# Designing a minibinder against a Nocardia OB-fold protein

The target was an OB-fold domain-containing protein from Nocardia.

Target sequence (possibly a single domain): MAKALAPDVSTWPEENPQLIGSRCNDCAATTWPRQQRCPRCSGADLSDLLLERSGKLVAWTTQGFVPKLPYAGKENADNFEAFGIGLVQLGDDVRVETRLTEGDPAVLRTGMDVELTFVPLYVDDAGEEVVTVAFKPV

Starting binder: GESPEERAERLVREFLKELGINEKKIEKIIEINKDQLKKYAEDIKNPSKEEIKNFAVNLAELAYVVMEYGGPGLDPKYQGKYTAEEIIEKLKQ

Structure prediction before any mutation:
Amino acid sequence: MAKALAPDVSTWPEENPQLIGSRCNDCAATTWPRQQRCPRCSGADLSDLLLERSGKLVAWTTQGFVPKLPYAGKENADNFEAFGIGLVQLGDDVRVETRLTEGDPAVLRTGMDVELTFVPLYVDDAGEEVVTVAFKPV
Amino acid sequence: GESPEERAERLVREFLKELGINEKKIEKIIEINKDQLKKYAEDIKNPSKEEIKNFAVNLAELAYVVMEYGGPGLDPKYQGKYTAEEIIEKLKQ
Repeated sequence: MAKALAPDVSTWPEENPQLIGSRCNDCAATTWPRQQRCPRCSGADLSDLLLERSGKLVAWTTQGFVPKLPYAGKENADNFEAFGIGLVQLGDDVRVETRLTEGDPAVLRTGMDVELTFVPLYVDDAGEEVVTVAFKPV
Repeated sequence: GESPEERAERLVREFLKELGINEKKIEKIIEINKDQLKKYAEDIKNPSKEEIKNFAVNLAELAYVVMEYGGPGLDPKYQGKYTAEEIIEKLKQ
């Protein structure tokens, strides 16, 4: 049995899950995750926006060391494995900063197609797998 | 002469300095992104000035993510905490 690290940011575990962002009804600015206030015009009239599952990798780098808190993963320096970090453009809506399932410089390429997935992050004290947002090469 | 990787790195450094980013932060930005910088130089032989500037801003944003919170997919409550402009301002400190 699995649960999401952040259940309010996506429709996971629904089939073909999507990220849930906001669109401002006053100025059309879009965000992810959902916001109570528009970051562009400060308006409070926002609608939920289901974001595209596929996107373009705008840029990438490597998380080469255990991230600073509040990182939720349970790795330490002895068992940490570096992972890719990307900027992913989803349609014309948003650019998200995200984990990548691929971290190899020989594979990653600016402009490549990527798709939303959910990956294990840790197993909690009750034995449940906690999953988080990531993007994978298509 | 200067290799494509050396040229790309030099141009990125120059633009980050023009933005007013702290020298120590520039060195960290380059270090964190060394593999992407190498790949960029291999993939794009003669980037325009605008392409270099956009690339440099993306490297700065990614370096800040790596240094500060390990990516928003791992702790989504920090996604969107700072705009790219706010990140650049933070890097000037």

Nothing was measured in a lab: all structures and outcomes were computed predictions.

## 1. Asp35 to Tyr and Leu62 to Ile

Binder Asp35, in helix 2, lay against target Trp60 and Pro105, while binder Leu62, in helix 3, covered target strand residues Ala59 through Thr61 and Ile85 through Leu87. For this mutant, predicted binding deteriorated, so the starting design remained the running best. Both replacements kept those partners, but binder Asn33 lost its hydrogen bond to target Thr61. A poorer shape fit was plausible at either site.

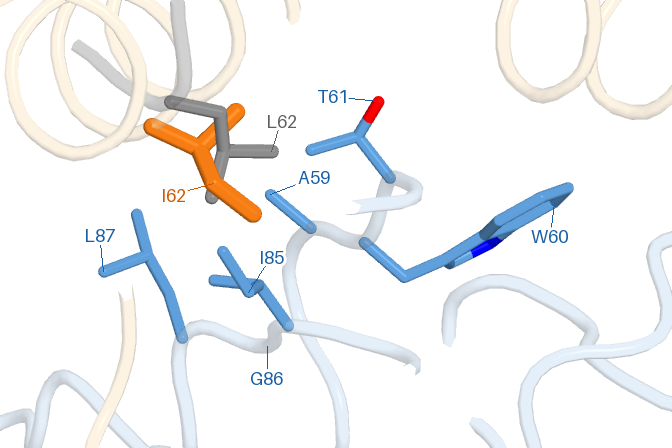
Binder Leu62 to Ile, old side chain gray and new orange, with target Ala59, Trp60, Thr61, Ile85, Gly86 and Leu87 in blue. Throughout, dashed lines are the polar contacts of just the one model drawn; some don't hold up in repeat predictions, and the text doesn't count them.

## 2. Ile32 to Val and Asp75 to Asn

Binder Ile32, in helix 2, hydrogen-bonded through its backbone to target Thr61, and Asp75, in the binder loop after helix 3, grazed target Leu5. With both changes included, the binder was expected to track the running best closely, and neither was kept. Val32 retained the backbone bond and Asn75 bonded to the backbone of target Pro70, but losses at binder Asn33 and Pro72 may have offset that gain.

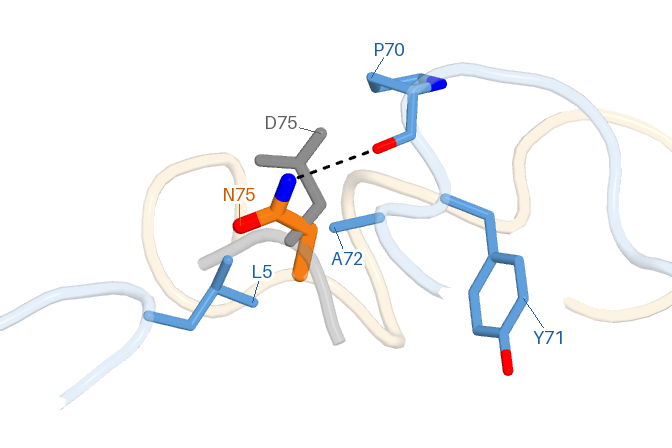
Binder Asp75 to Asn, with target Leu5, Pro70, Tyr71 and Ala72.

## 3. Pro72 to Thr and Leu74 to Gln

Binder loop residues Pro72 and Leu74 rested on target Thr98 and Tyr71, respectively. I'd call this pair neutral for predicted binding, and it was dropped. The polar replacements kept the same partners, suggesting that neither contact depended on a hydrophobic side chain.

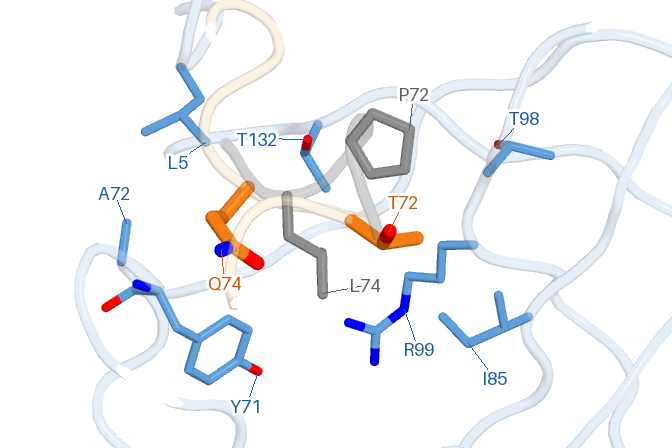
Binder Pro72 to Thr and Leu74 to Gln, with target Tyr71, Thr98, Arg99 and nearby residues.

## 4. Met67 to Val and Gly71 to Leu

Binder Met67, in helix 3, only brushed target Lys68, as binder loop residue Gly71 did target Ile85. Predicted binding persisted about unchanged, and the starting design stayed. Val67 skimmed target Phe65 and Lys68, and binder Leu71 hardly reached target Glu97, so both were probably too peripheral in this pose to matter.

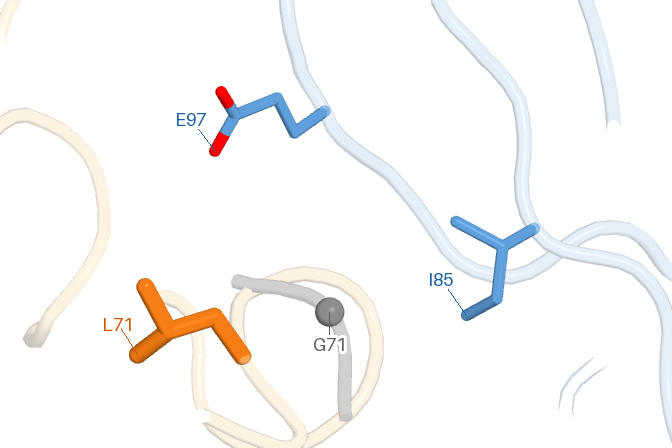
Binder Gly71 to Leu, with target Ile85 and Glu97.

## 5. Asn33 to Phe and Gly73 to Pro

Binder Asn33, in helix 2, hydrogen-bonded to target Thr61, while binder loop residue Gly73 scarcely met target Leu5. With these changes, the binder was predicted to outbind the running best, and both were carried forward.

The pose shifted. Phe33 settled against target Trp60 and Thr61, while binder Pro73 met target Pro70 and formed a backbone-to-backbone hydrogen bond with target Ala72. Binder Gln36 and Tyr40 also reached target Thr110. Aromatic packing and a stiffer loop could each have helped, but neither change was tested alone.

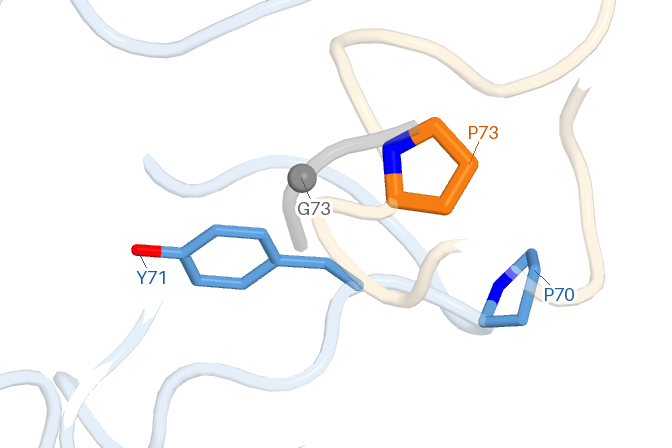
Binder Gly73 to Pro, with target Pro70 and Tyr71 and the old binder overlaid on the new pose.

## 6. Gln36 to Asn

Binder Gln36, in helix 2, lay on target Ala59 and Trp60, hydrogen-bonding to the latter's backbone and to target Thr110. I'd call the change neutral for modelled binding, and glutamine stayed. Asparagine kept both hydrogen bonds and the tryptophan contact, which likely made the shorter amide an adequate substitute.

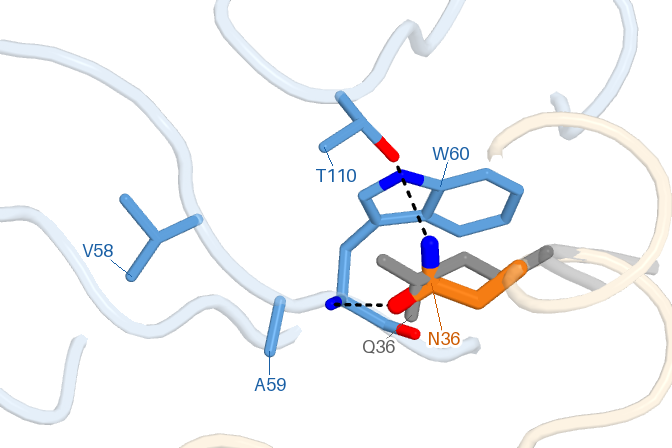
Binder Gln36 to Asn, with target Val58, Ala59, Trp60 and Thr110.

## 7. Leu74 to Arg and Gln79 to Ala

In the binder loop, Leu74 contacted target Tyr71, Arg99 and Thr132. Binder Gln79 lay against target Trp32 and Glu97, bonding to the latter's backbone. For this mutant, predicted binding weakened, and it was discarded. Arg74 rested on target Pro70 and Tyr71, but binder Ala79 made only glancing contacts. Losing glutamine's reach and hydrogen bond was a plausible cost, though the arginine may have contributed.

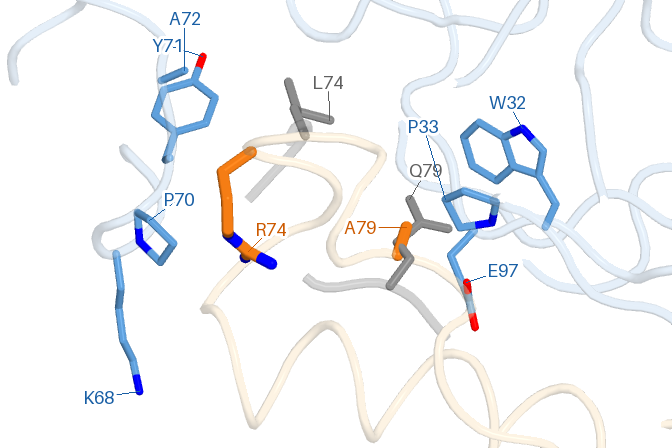
Binder Leu74 to Arg and Gln79 to Ala, with target Trp32, Pro70, Tyr71, Glu97 and nearby residues.

## 8. Pro73 to Met and Pro76 to Ile

Binder Pro73 engaged target Pro70 and Ala72, and Pro76, in the same binder loop, sat against target Ala6, Val9, Trp32 and Pro33. With both replaced, the binder was expected to roughly match the running best, and the prolines stayed. The pose moved, leaving Met73 with little contact and putting Ile76 on target Pro70 and Tyr71. The rearrangement perhaps compensated for the lost contacts.

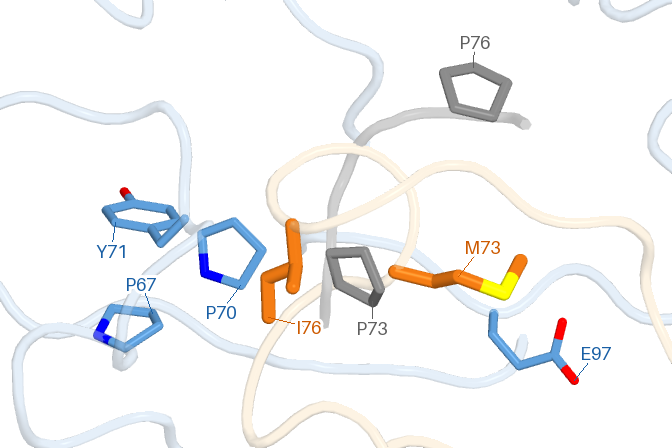
Binder Pro73 to Met and Pro76 to Ile, with target Pro67, Pro70, Tyr71 and Glu97 and the old binder overlaid on the new pose.

## 9. Gln36 to Ile and Asn58 to Lys

Binder Gln36 hydrogen-bonded to target Trp60 and Thr110, while binder Asn58, in helix 3, touched target Val58 and bonded to target Arg95. I'd call this pair a heavy loser for predicted binding, and it was rejected.

Ile36 lay on target Ala59 and Trp60, and binder Lys58 on target Val58 and Leu87, with none of those hydrogen bonds left. Isoleucine's branching near the backbone may have fitted badly, or lysine may have been repelled by target Arg95.

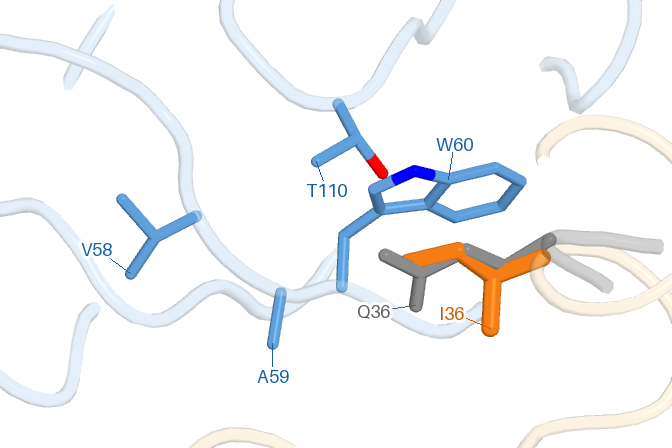
Binder Gln36 to Ile, with target Val58, Ala59, Trp60 and Thr110.

## 10. Leu74 to Pro

Binder loop residue Leu74 leaned on target Tyr71 and Arg99, with its backbone bonded to target Thr132. For this mutant, predicted binding improved, and it became the running best.

Pro74 traded those partners for target Pro70. In helix 2, binder Lys39 and Asp43 gained hydrogen bonds to the backbones of target Pro105 and Thr110, respectively. Those bonds had also appeared in mutants 7 and 8, so they were unlikely to be the whole explanation. Proline restricts backbone rotation, and a third in a row may have held the loop in a suitable shape.

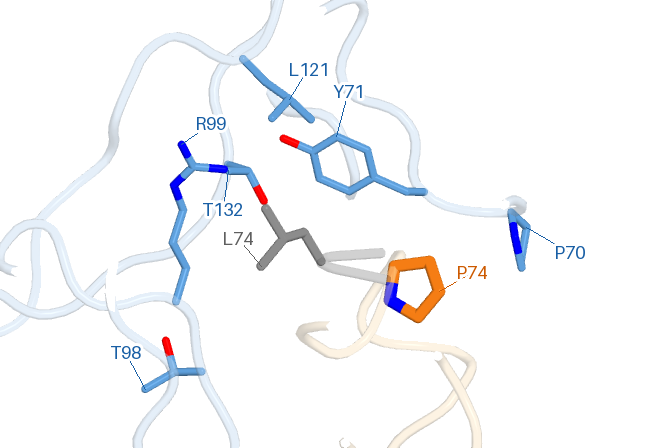
Binder Leu74 to Pro, with target Pro70, Tyr71, Arg99, Thr132 and nearby residues.

## 11. Val65 to Arg

Binder Val65, in helix 3, sat against target strand residue Glu97. With arginine there, the binder was predicted to fall far below the running best, so valine stayed. Arg65 formed a salt bridge with that glutamate, but binder Lys39 lost its bonds to the backbones of target Pro105 and Leu108. The long side chain probably needed more room than the site offered, disturbing helix 2 despite the matching charge.

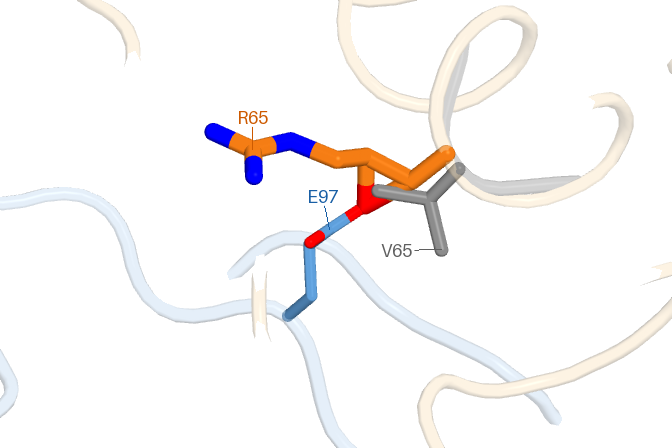
Binder Val65 to Arg, with target Glu97.

## 12. Pro74 to Ala and Gly80 to Ile

In the binder loop, Pro74 rested on target Pro70, while binder Gly80 lightly skirted target Trp32, Pro39 and their neighbors. I'd call this mutant a loser by a wide margin for predicted binding, and it was dropped.

Ala74 moved to target Tyr71 and Ala72, and binder Ile80 contacted target Glu97, but binder Lys39 and Asp43 lost hydrogen bonds. Proline restrains a backbone and glycine permits unusual turns, so either replacement could have reshaped the loop.

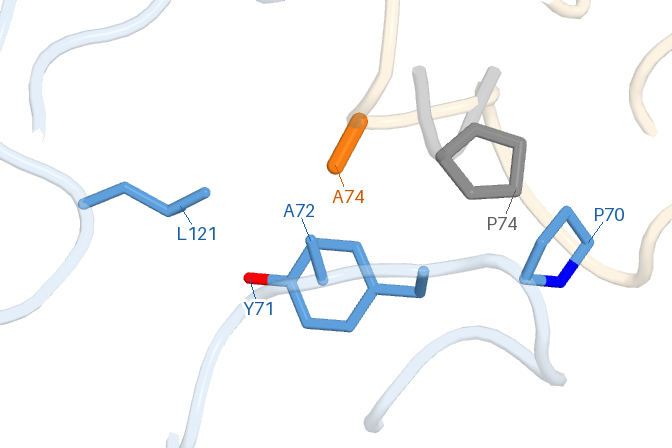
Binder Pro74 to Ala, with target Pro70, Tyr71, Ala72 and Leu121.

## 13. Val65 to Ile and Gly71 to Glu

Binder Val65 touched target Glu97, and binder loop residue Gly71 lay loosely beside target Gln63, Pro67 and Ile85. Predicted binding deteriorated sharply, and neither change was kept. Ile65 retained its partner and Glu71 hydrogen-bonded to target Gln63, yet binder helix 2 lost bonds to target Leu108 and Thr110. Extra bulk at either position may have altered how the binder sat.

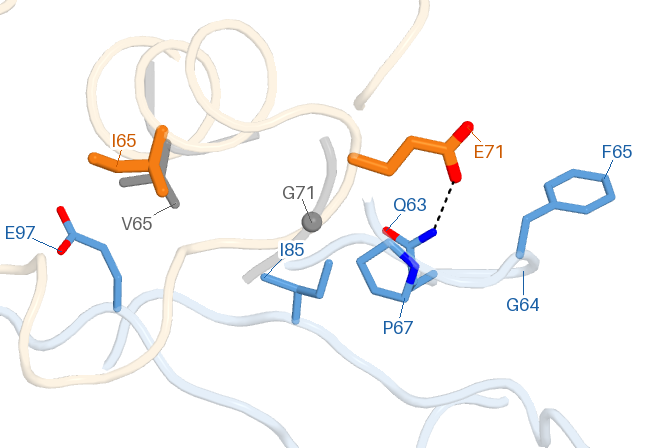
Binder Val65 to Ile and Gly71 to Glu, with target Gln63, Pro67, Ile85, Glu97 and nearby residues.

## 14. Phe33 to Met and Val66 to Ile

Binder Phe33 covered target Trp60 and Thr61, and binder Val66, in helix 3, met target Ile85. With this pair included, the binder was expected to underperform the running best, which stayed. Both replacements kept their partners, though binder Ile32 and Leu62 lost some of theirs. Flexible methionine may have suited the tryptophan less than a flat ring did, or Ile66 may have nudged the nearby binder Leu62.

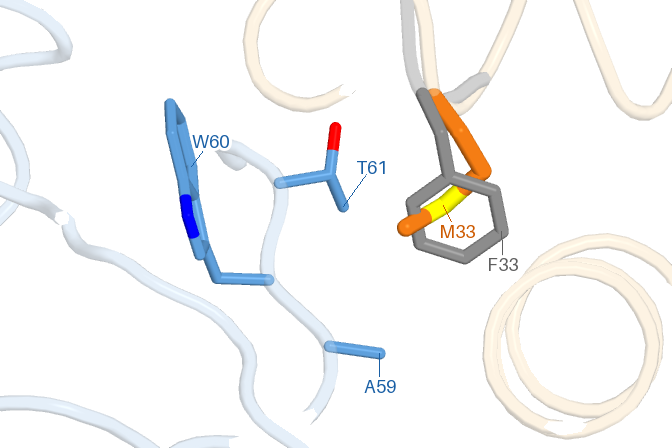
Binder Phe33 to Met, with target Ala59, Trp60 and Thr61.

## 15. Asp43 to Ser and Glu61 to Asp

Binder Asp43, in helix 2, contacted target Arg109 and Thr110, bonding to the latter's backbone. Binder Glu61, in helix 3, formed a salt bridge with target Arg95. I'd call the pair a loser for computed binding, and it was set aside.

Ser43 had no lasting contact, while Asp61 lost the bridge and sat on target Leu87, near the negatively charged target Glu97. Lost contacts and charge repulsion were both plausible causes.

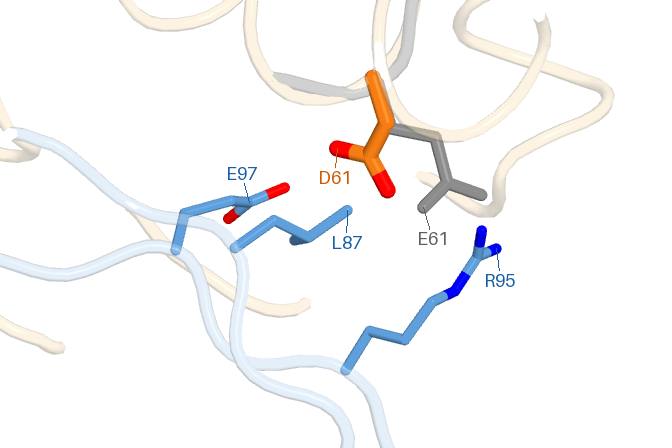
Binder Glu61 to Asp, with target Leu87, Arg95 and Glu97.

## 16. Gln36 to Leu and Pro73 to Leu

Binder Gln36 still bonded to target Trp60 and Thr110, and binder Pro73 by then rested on target Glu97. Predicted binding held about level, and neither change was adopted. Leu73 kept its partner, and Leu36 lay on target Ala59 and Trp60 without hydrogen bonds. Those bonds thus seemed dispensable, making their loss alone an unlikely explanation for mutant 9.

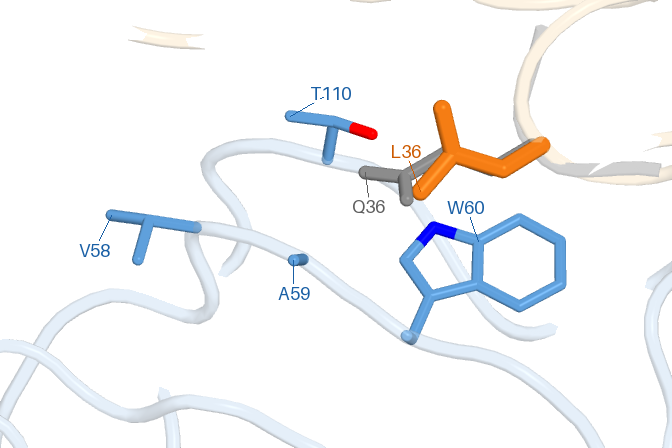
Binder Gln36 to Leu, with target Val58, Ala59, Trp60 and Thr110.

## 17. Glu61 to Leu

Binder Glu61 paired with the positive charge of target Arg95. With leucine there, the binder was predicted to track the running best closely, and glutamate stayed. Leu61 nestled against target Leu87 and Arg95, so nonpolar packing apparently made up for the salt bridge.

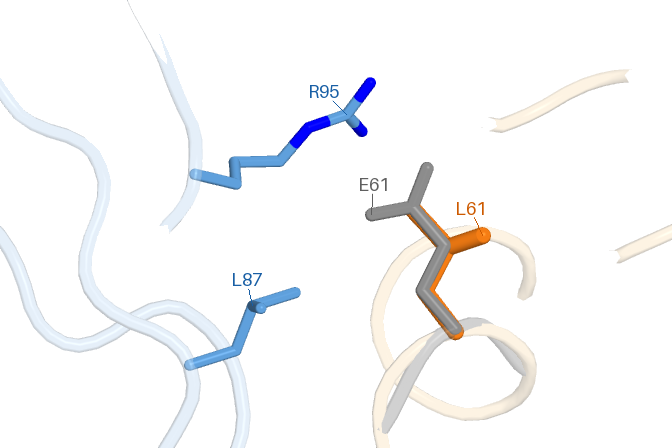
Binder Glu61 to Leu, with target Leu87 and Arg95.

## What this target wants from a binder

The best design carried Asn33 to Phe, Gly73 to Pro and Leu74 to Pro. It was predicted to bind better than the start, with a confidently modelled interface.

Final binder: GESPEERAERLVREFLKELGINEKKIEKIIEIFKDQLKKYAEDIKNPSKEEIKNFAVNLAELAYVVMEYGGPPPDPKYQGKYTAEEIIEKLKQ

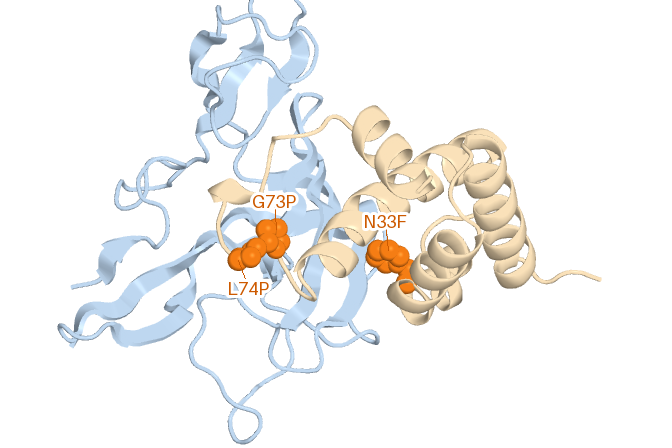
The whole final complex, target pale blue and binder pale orange, with side chains that differ from the start as orange spheres.

In binder helix 2, the predictions favored covering target Trp60 and Thr61, with an aromatic Phe33 (gained together with Pro73) beside Ile32. They also favored binder Lys39 and Asp43, whose side chains reached the backbone of the target loop from Pro105 to Thr110. Binder position 36 accepted glutamine, asparagine or, in a paired change, leucine.

In binder helix 3, they favored Leu62 on the target strands around Ala59, Ile85 and Leu87, and compact valines at binder positions 65 and 66. Binder position 61 could meet target Arg95 with either glutamate or leucine.

In the binder loop, the clearest predicted gain was Pro74 against target Pro70. Paired changes also supported keeping binder Gly71, Gly80 and Gln79, the last reaching target Trp32 and Glu97.

The predictions argued most directly against arginine at binder position 65, even with its salt bridge. Less certainly, because each came with another change, they disfavored binder Tyr35, Lys58, Asp61, Glu71 and isoleucine at positions 36, 62, 65, 66 or 80.